Side-chain replacements in a nanobody against a Bacillota PRD domain-containing protein

The starting design is a 113-residue nanobody that lies across a mostly helical surface of a PRD domain-containing protein from Bacillota, touching it with all three CDR loops and part of its framework. All structures and effects on binding described here are computed, and none has been measured. Residues are numbered sequentially along each chain, not by an antibody scheme.

Target sequence: MTHWAYNYQKRRSCYRLSLNYALGEKSDSKDGMKYAKMIGSIVNLVRYTLNMKMDQENIHYSRFITHVKFFVERFYADKLLSDQEKMLFEQIAHLYPQAMDVAFKIKDYIKQVHSIVIPNDELTYLAVHIHRLISYQQLK

Starting nanobody: EVQLVESGGGVVQPGGSLRLSCVASRISIEDYMMAWYRQTPGNQRDWLATILFADETVYADSVKGRFTVSRDNAKNTVYLQMNSLRPEDTALYYCRDFDYGYWGQGTLVTVSS

This is the structural model for those sequences.
């Protein structure tokens, strides 16, 4: 078991309780588990890629987790954002190239594990949040 | 739940100006990324402008130099200043948050003589 997998398992009960509250109790056992697994995998991929320590007091880390939650909800609902914002995507990729590279690693992970190619509009949103994490980490 | 309420739309002549407002509730916009879109009948919503962290701004080519996005954190409000308006700017204008993806209900802008 890798270090990140162990830490994910220890934090899973907190994510499960928060996710169960948000999704309602009667549908939580099976859907909550797959949501928590995917959220954790994406968060840990970003943490490993950026060599980040877990910091529960970092508001930008909390906001990134929240965005990943909504992304995963759209993913399982088959409601991923469409490729309508090509110009925004291009501008964010130029402004935040390191963050976009990390977002492409998430895209590759999802293609390998779920056989689904996520659209560029989702990468735009991921990259903006990932950039905020990178910027905060660099200030220390 | 987050609510976004747009206002400031109206009828204006070509070359005129309008300032749209988007008041947010149940979030503090200070740390949120906020965007403006517009939609004409029968078409998809078009992205116009985004205000990012640290008030960095990005614009669609069609409005760059004419539109300015800004925010007032004390009023929890995002603005879209629209100058040099053209008939093709006639649309329903929406604001949107990037974190949760909520939409406002829109405010109508009509540019005609």

In CDR1, Asp31 forms a salt bridge with target Arg63, and Met33 rests on target Val128. In CDR2, Leu52 lies against target Ile92 and Tyr96, Phe53 against target Arg132, and Val58 against target Gln91. In CDR3, Phe98 touches target Leu88 and Tyr125, Asp99 hydrogen bonds to target His129, and Tyr100 meets target Thr66 and Phe70. Framework Trp47 covers target Met87 and Leu88. Each round alters the best design so far, called the template, and is judged against it.

Round 1 puts phenylalanine in place of Val58, and predicted binding is about the same. The ring leaves target Gln91 for the hydrophobic target residues Leu88, Ile92 and Leu95. The pose shifts, however, and binder Leu52 loses target Ile92 and Tyr96, so gains and losses may cancel. The template keeps valine.

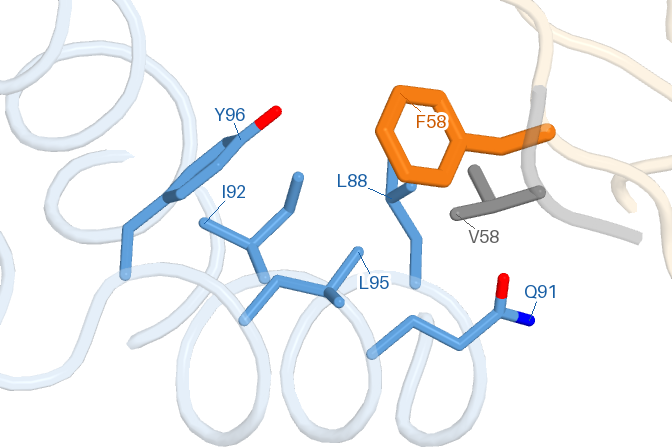
Phenylalanine in place of Val58 near target Leu88, Gln91, Ile92 and Leu95, with the old side chain gray, the new one orange and target residues blue. Only one of the repeated predictions is pictured each time, with dashes for its possible hydrogen bonds; the discussion ignores those that don't recur across predictions.

In round 2, glutamine in place of Leu52 ranks far worse. Leucine sits against target Ile92 and Tyr96, whereas the variant cannot be placed reliably on the target. A polar amide is probably a poor match for this largely nonpolar patch.

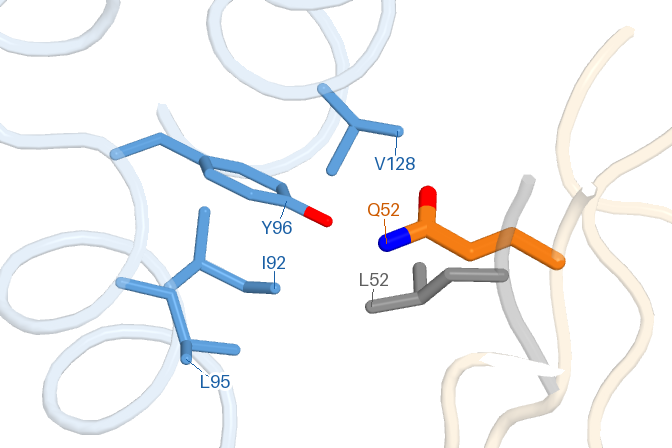
Glutamine in place of Leu52, laid onto the template's pose beside target Ile92, Leu95, Tyr96 and Val128.

Serine in place of Asp99, in round 3, is expected to help. The hydrogen bond to target His129 gives way to bonds with target His67 and Tyr125, while the serine also touches target Phe70 and bonds through its backbone to target Arg74. The nanobody shifts, bringing its Tyr32 onto target His67 and Phe70 and its Asp31 backbone into a hydrogen bond with that histidine. A small, neutral hydroxyl seems to fit among these aromatic residues better than a carboxylate. This variant becomes the template.

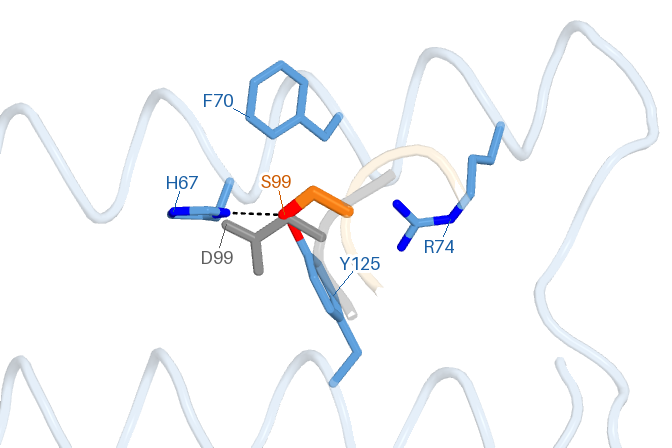
Serine in place of Asp99 among target His67, Phe70, Arg74 and Tyr125, with the old binder laid onto the new pose.

Round 4 tries lysine in place of Leu52, and predicted binding is far weaker. Leucine now contacts target Val128 as well as Ile92 and Tyr96, and no dependable pose emerges with lysine. As with glutamine, the likely difficulty is burying a group that prefers water, this time a charged one.

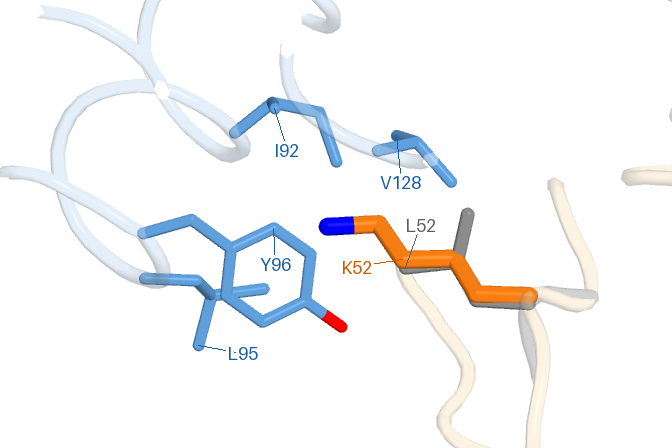
Lysine in place of Leu52, laid onto the template's pose beside target Ile92, Leu95, Tyr96 and Val128.

Round 5 combines leucine in place of Met33 with asparagine in place of Val58, and the pair is predicted to be very harmful. In the template, methionine lies on target Tyr125 and Val128, and valine on target Gln91. The variant's placement is too uncertain to show new contacts. Branched leucine may fit less well than flexible methionine, or asparagine may be too polar, but the two effects cannot be separated.

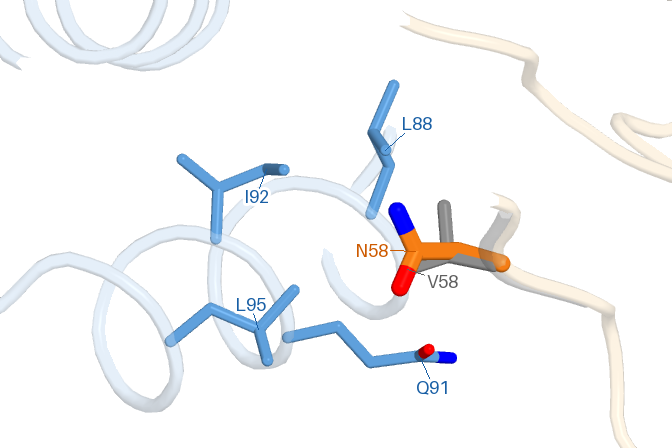
Asparagine in place of Val58, laid onto the template's pose near target Leu88, Gln91, Ile92 and Leu95.

With histidine in place of Tyr100, in round 6, predicted affinity is much higher. Both rings lie against target Phe70, so the contacts do not explain the gain. A smaller side chain may simply be easier to accommodate here. His100 joins Ser99 in the template.

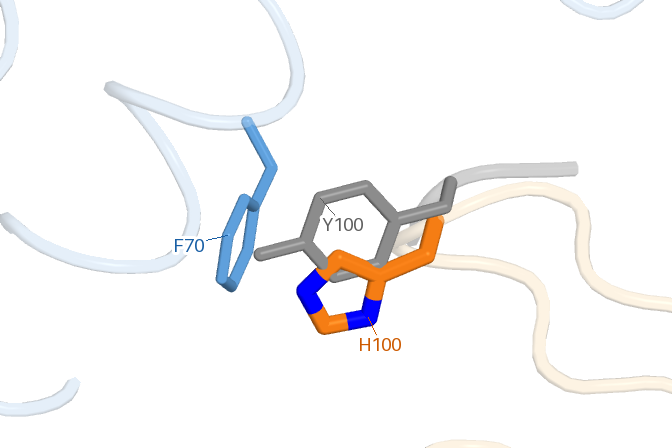
Histidine in place of Tyr100 beside target Phe70.

Round 7 puts glycine in place of Ala54 and phenylalanine in place of Val58, and the design ranks worse. Neither residue at position 54 touches the target consistently. Phe58 keeps target Gln91 and adds Leu88, Ile92 and Leu95, and binder Thr50 reaches target Leu88, but binder Leu52 again loses target Ile92 and Tyr96. That loss or a more flexible glycine-containing loop could be responsible.

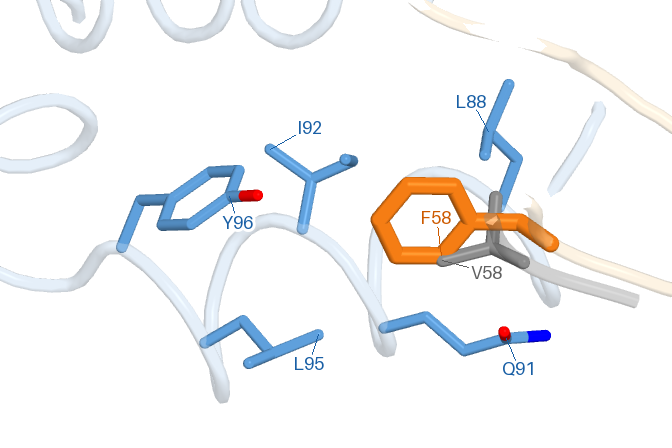
Phenylalanine in place of Val58 with target Leu88, Gln91, Ile92, Leu95 and Tyr96.

Isoleucine in place of Leu52, in round 8, is expected to hurt. It retains target Tyr96 and Val128 but misses Ile92. Elsewhere, binder Met33 loses target Tyr125, while binder Phe98 gains target Leu81. Because the two isomers are similarly hydrophobic, the result suggests that shape matters too, with leucine's branch, farther from the backbone, fitting the patch better.

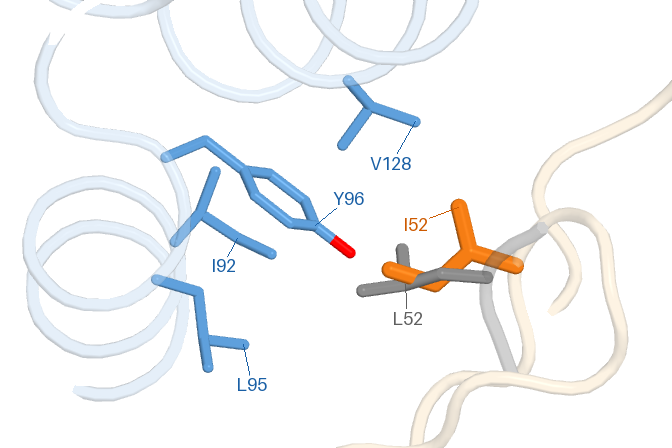
Isoleucine in place of Leu52 near target Ile92, Leu95, Tyr96 and Val128.

In round 9, tyrosine in place of Phe53 gives weaker predicted binding. The ring stays on target Val128 and Arg132 and gains a hydrogen bond to that arginine's backbone, but it leaves target His129. Binder Tyr32, Leu52 and Val58 also lose target His67, Ile92 and Gln91, respectively, although binder Phe98 gains target Tyr125. Making room for the hydroxyl appears to cost more packing than the new bond repays.

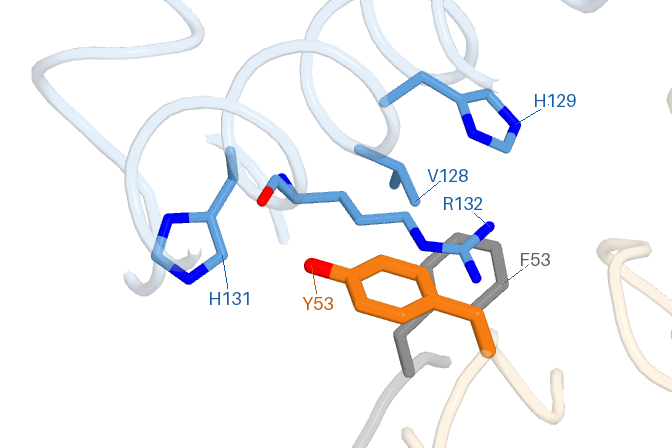
Tyrosine in place of Phe53 beside target Val128, His129, His131 and Arg132.

Round 10 puts asparagine in place of His100, a replacement predicted to be harmless but of no clear benefit. Asparagine only grazes target Phe70, on which histidine rests. Close ring packing therefore seems dispensable here, and the gain in round 6 may have come from removing tyrosine's bulk. Histidine stays in the template.

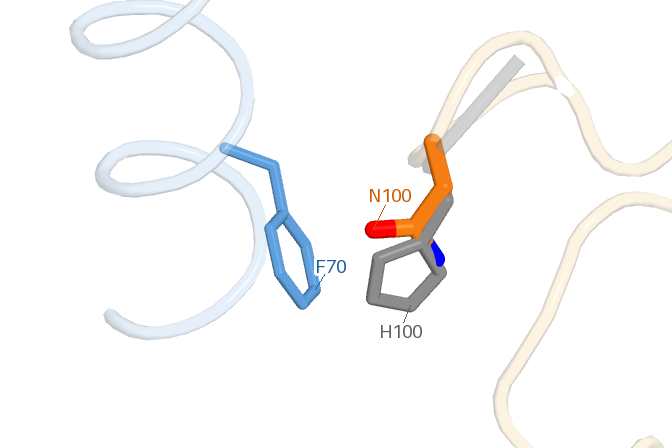
Asparagine in place of His100 beside target Phe70.

Valine in place of Ser99, in round 11, ranks far worse. The contact with target Phe70 and the backbone bond to target Arg74 survive, but valine has no hydroxyl to bond with target His67 and Tyr125. Binder Tyr32 and His100 also come away from target Phe70, which suggests that the branched side chain disturbs its neighbours.

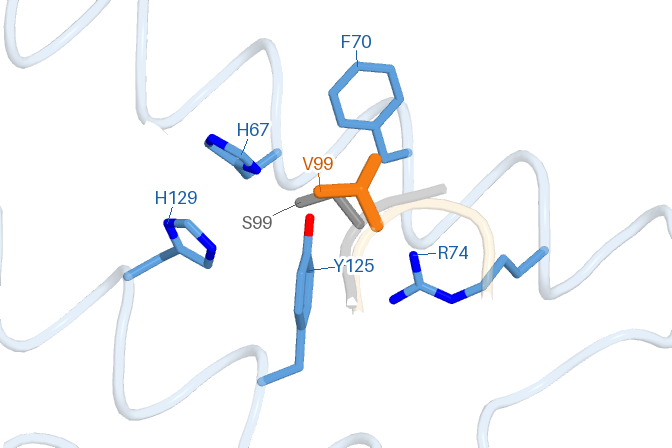
Valine in place of Ser99 among target His67, Phe70, Arg74, Tyr125 and His129.

Round 12 pairs asparagine in place of Asp31 with phenylalanine in place of Val58, and predicted affinity is much lower. Aspartate's salt bridges with target Arg63 and Arg132 become hydrogen bonds from a neutral amide, and the backbone bond to target His67 remains. Phe58 spreads over target Leu88, Gln91, Ile92 and Leu95, and once more binder Leu52 loses target Ile92 and Tyr96. This round alone cannot divide the loss between the missing charge and the disturbed packing.

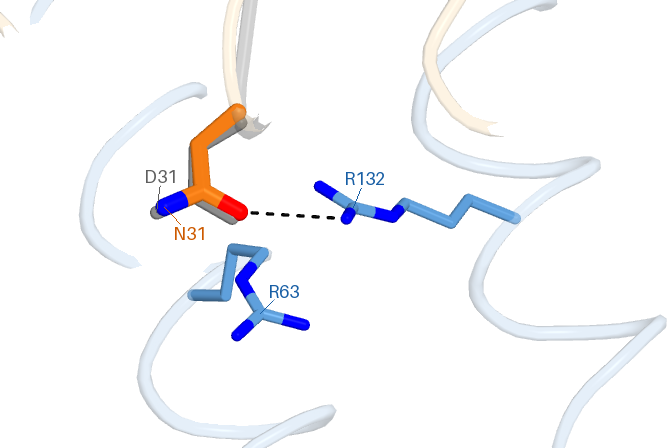
Asparagine in place of Asp31 with target Arg63 and Arg132.

In round 13, glycine in place of Phe98 is predicted to be harmful. The ring's contact with target Leu88 disappears, leaving only glancing contact with target Leu81 and Tyr125, and binder Tyr37 loses a hydrogen bond to target Asp83. Removing the side chain probably leaves a gap and may loosen CDR3.

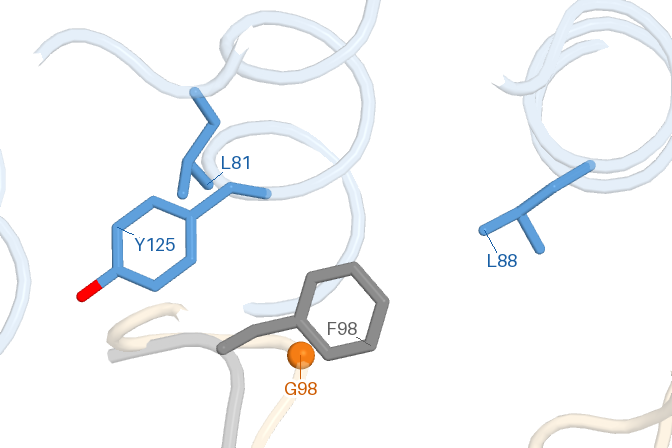
Glycine in place of Phe98 near target Leu81, Leu88 and Tyr125.

Round 14 pairs asparagine in place of Asp31 with tyrosine in place of Phe98, and predicted binding is stronger. Asn31 again exchanges the salt bridges for hydrogen bonds to target Arg63 and Arg132, and it lies against the former. Where phenylalanine touched target Leu88, tyrosine rests on target Leu81 and bonds through its backbone to target Arg74. Neither replacement is tested alone, so the credit belongs to the pair, though a negative charge at position 31 is evidently not essential. Both enter the template.

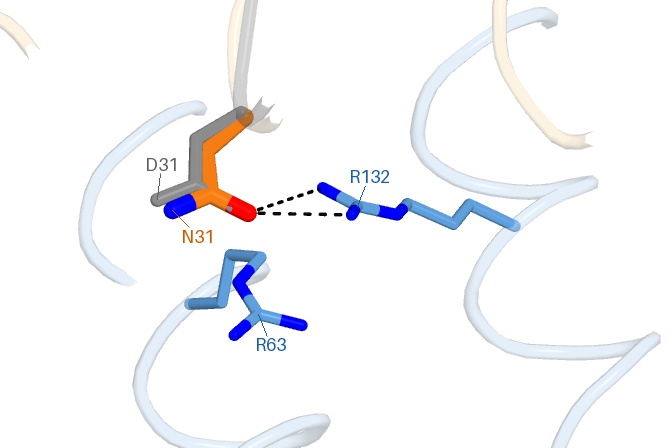
Asparagine in place of Asp31 beside target Arg63 and Arg132.

Proline in place of Tyr98, in round 15, is expected to hurt badly. Proline touches target Tyr125 but gives up target Leu81 and the backbone bond to target Arg74. Binder Asn31 and Tyr32 both lose target His67, and binder Tyr37 loses its bond to target Asp83. Proline's constrained backbone may reshape CDR3 enough to unsettle the surrounding interface.

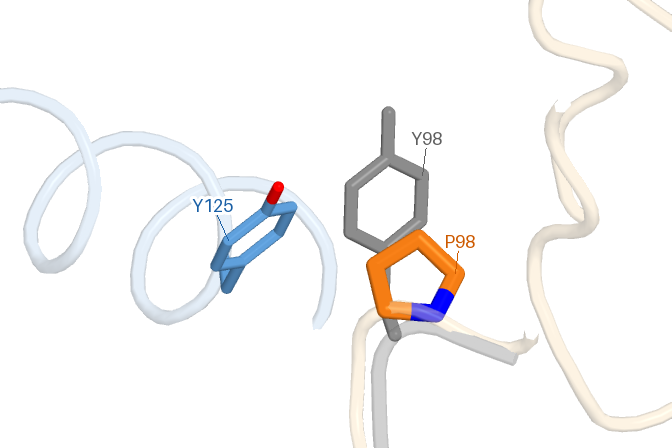
Proline in place of Tyr98 near target Tyr125, with the old binder laid onto the new pose.

Round 16 puts alanine in place of Tyr32, and predicted affinity is lower. Tyrosine lies against target His67 and Phe70, while alanine makes no lasting contact. Although binder Tyr98 gains target Leu88, the hydrogen bonds from binder Asn31 to target Arg63 and from binder Ser99 to target His67 vanish, and binder Phe53 leaves target His129. The ring thus seems to support its neighbours as well as cover target surface.

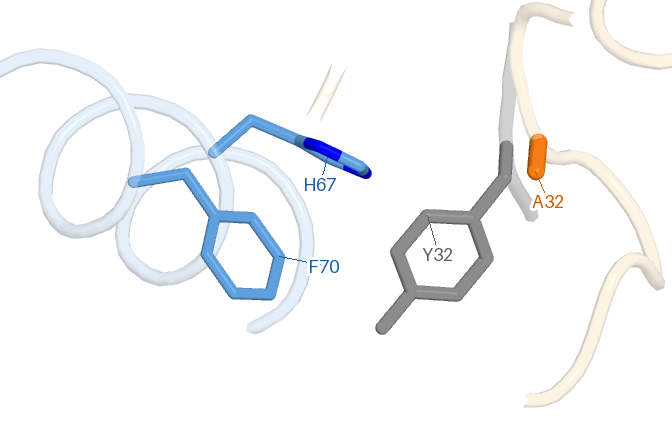
Alanine in place of Tyr32 beside target His67 and Phe70.

In round 17, lysine in place of Ser99 ranks far worse. Like valine, it keeps target Phe70 and the backbone bond to target Arg74 but forfeits the bonds to target His67 and Tyr125. Binder Asn31 also loses its bond to target Arg63. Lysine is probably too long to reproduce serine's geometry, and its positive charge may be unwelcome near target Arg74.

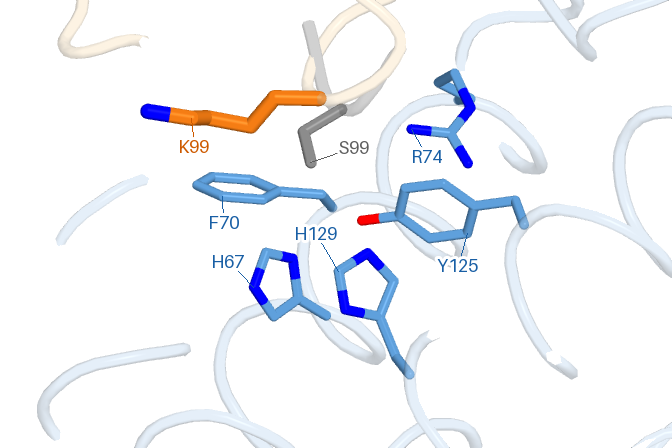
Lysine in place of Ser99 among target His67, Phe70, Arg74, Tyr125 and His129.

Round 18 tries isoleucine in place of Ser99, and predicted binding is far weaker. There is no trustworthy pose from which to read new contacts. Isoleucine cannot supply serine's side-chain bonds to target His67 and Tyr125, and its bulk plausibly crowds the site.

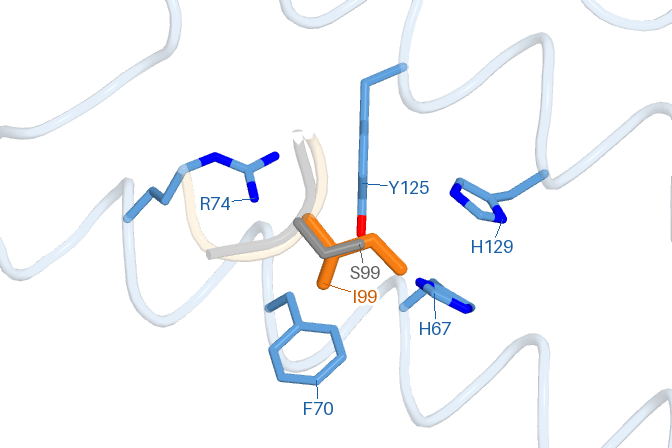
Isoleucine in place of Ser99, laid onto the template's pose among target His67, Phe70, Arg74, Tyr125 and His129.

The best design overall is the template from round 14, with asparagine in place of Asp31, tyrosine in place of Phe98, serine in place of Asp99 and histidine in place of Tyr100. It ranks far better than the starting design, and its interface is predicted with confidence.

Final nanobody: EVQLVESGGGVVQPGGSLRLSCVASRISIENYMMAWYRQTPGNQRDWLATILFADETVYADSVKGRFTVSRDNAKNTVYLQMNSLRPEDTALYYCRDYSHGYWGQGTLVTVSS

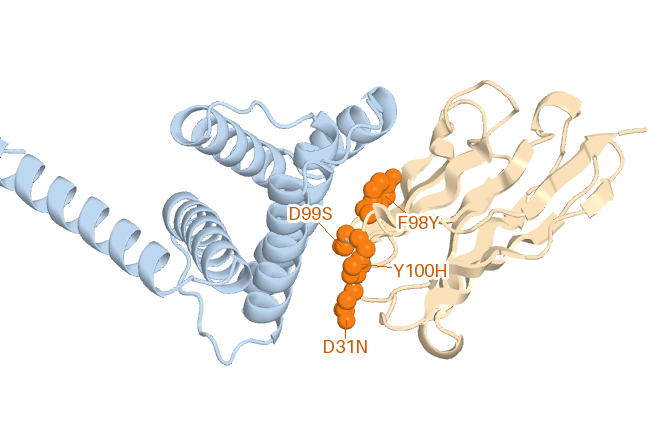
The whole final complex, with the target pale blue, the binder pale orange and the side chains that differ from the start as orange spheres.

Against this target, the predictions favor a CDR3 with a small hydrogen-bonding residue at position 99, where serine reaches target His67 and Tyr125. Aspartate ranks below it, and valine, isoleucine and lysine far below. Position 100, beside target Phe70, does better with a compact polar residue, histidine or asparagine, than with tyrosine. Position 98 favors an aromatic ring near target Leu81 and Leu88 over glycine or proline. In CDR1, the predictions favor keeping the ring of Tyr32 on target His67 and Phe70, with a hydrogen-bond acceptor at position 31 facing target Arg63 and Arg132. Neutral asparagine serves there, at least alongside binder Tyr98.

In CDR2, the predictions favor leucine at position 52 against target Ile92, Tyr96 and Val128, and phenylalanine at position 53 against target Val128, His129 and Arg132. They argue against polar, charged or differently branched side chains at the first and an added hydroxyl at the second. Binder Met33 and Val58 are best retained, although the evidence comes mostly from paired replacements. Phenylalanine at position 58 reaches more of the target, but each time it appears, binder Leu52 loses contacts and the design ranks no better. Framework Tyr37 and Trp47 also line the modelled interface and remain untested. Overall, the predictions favor side chains that fit their own site while leaving their neighbours' contacts intact.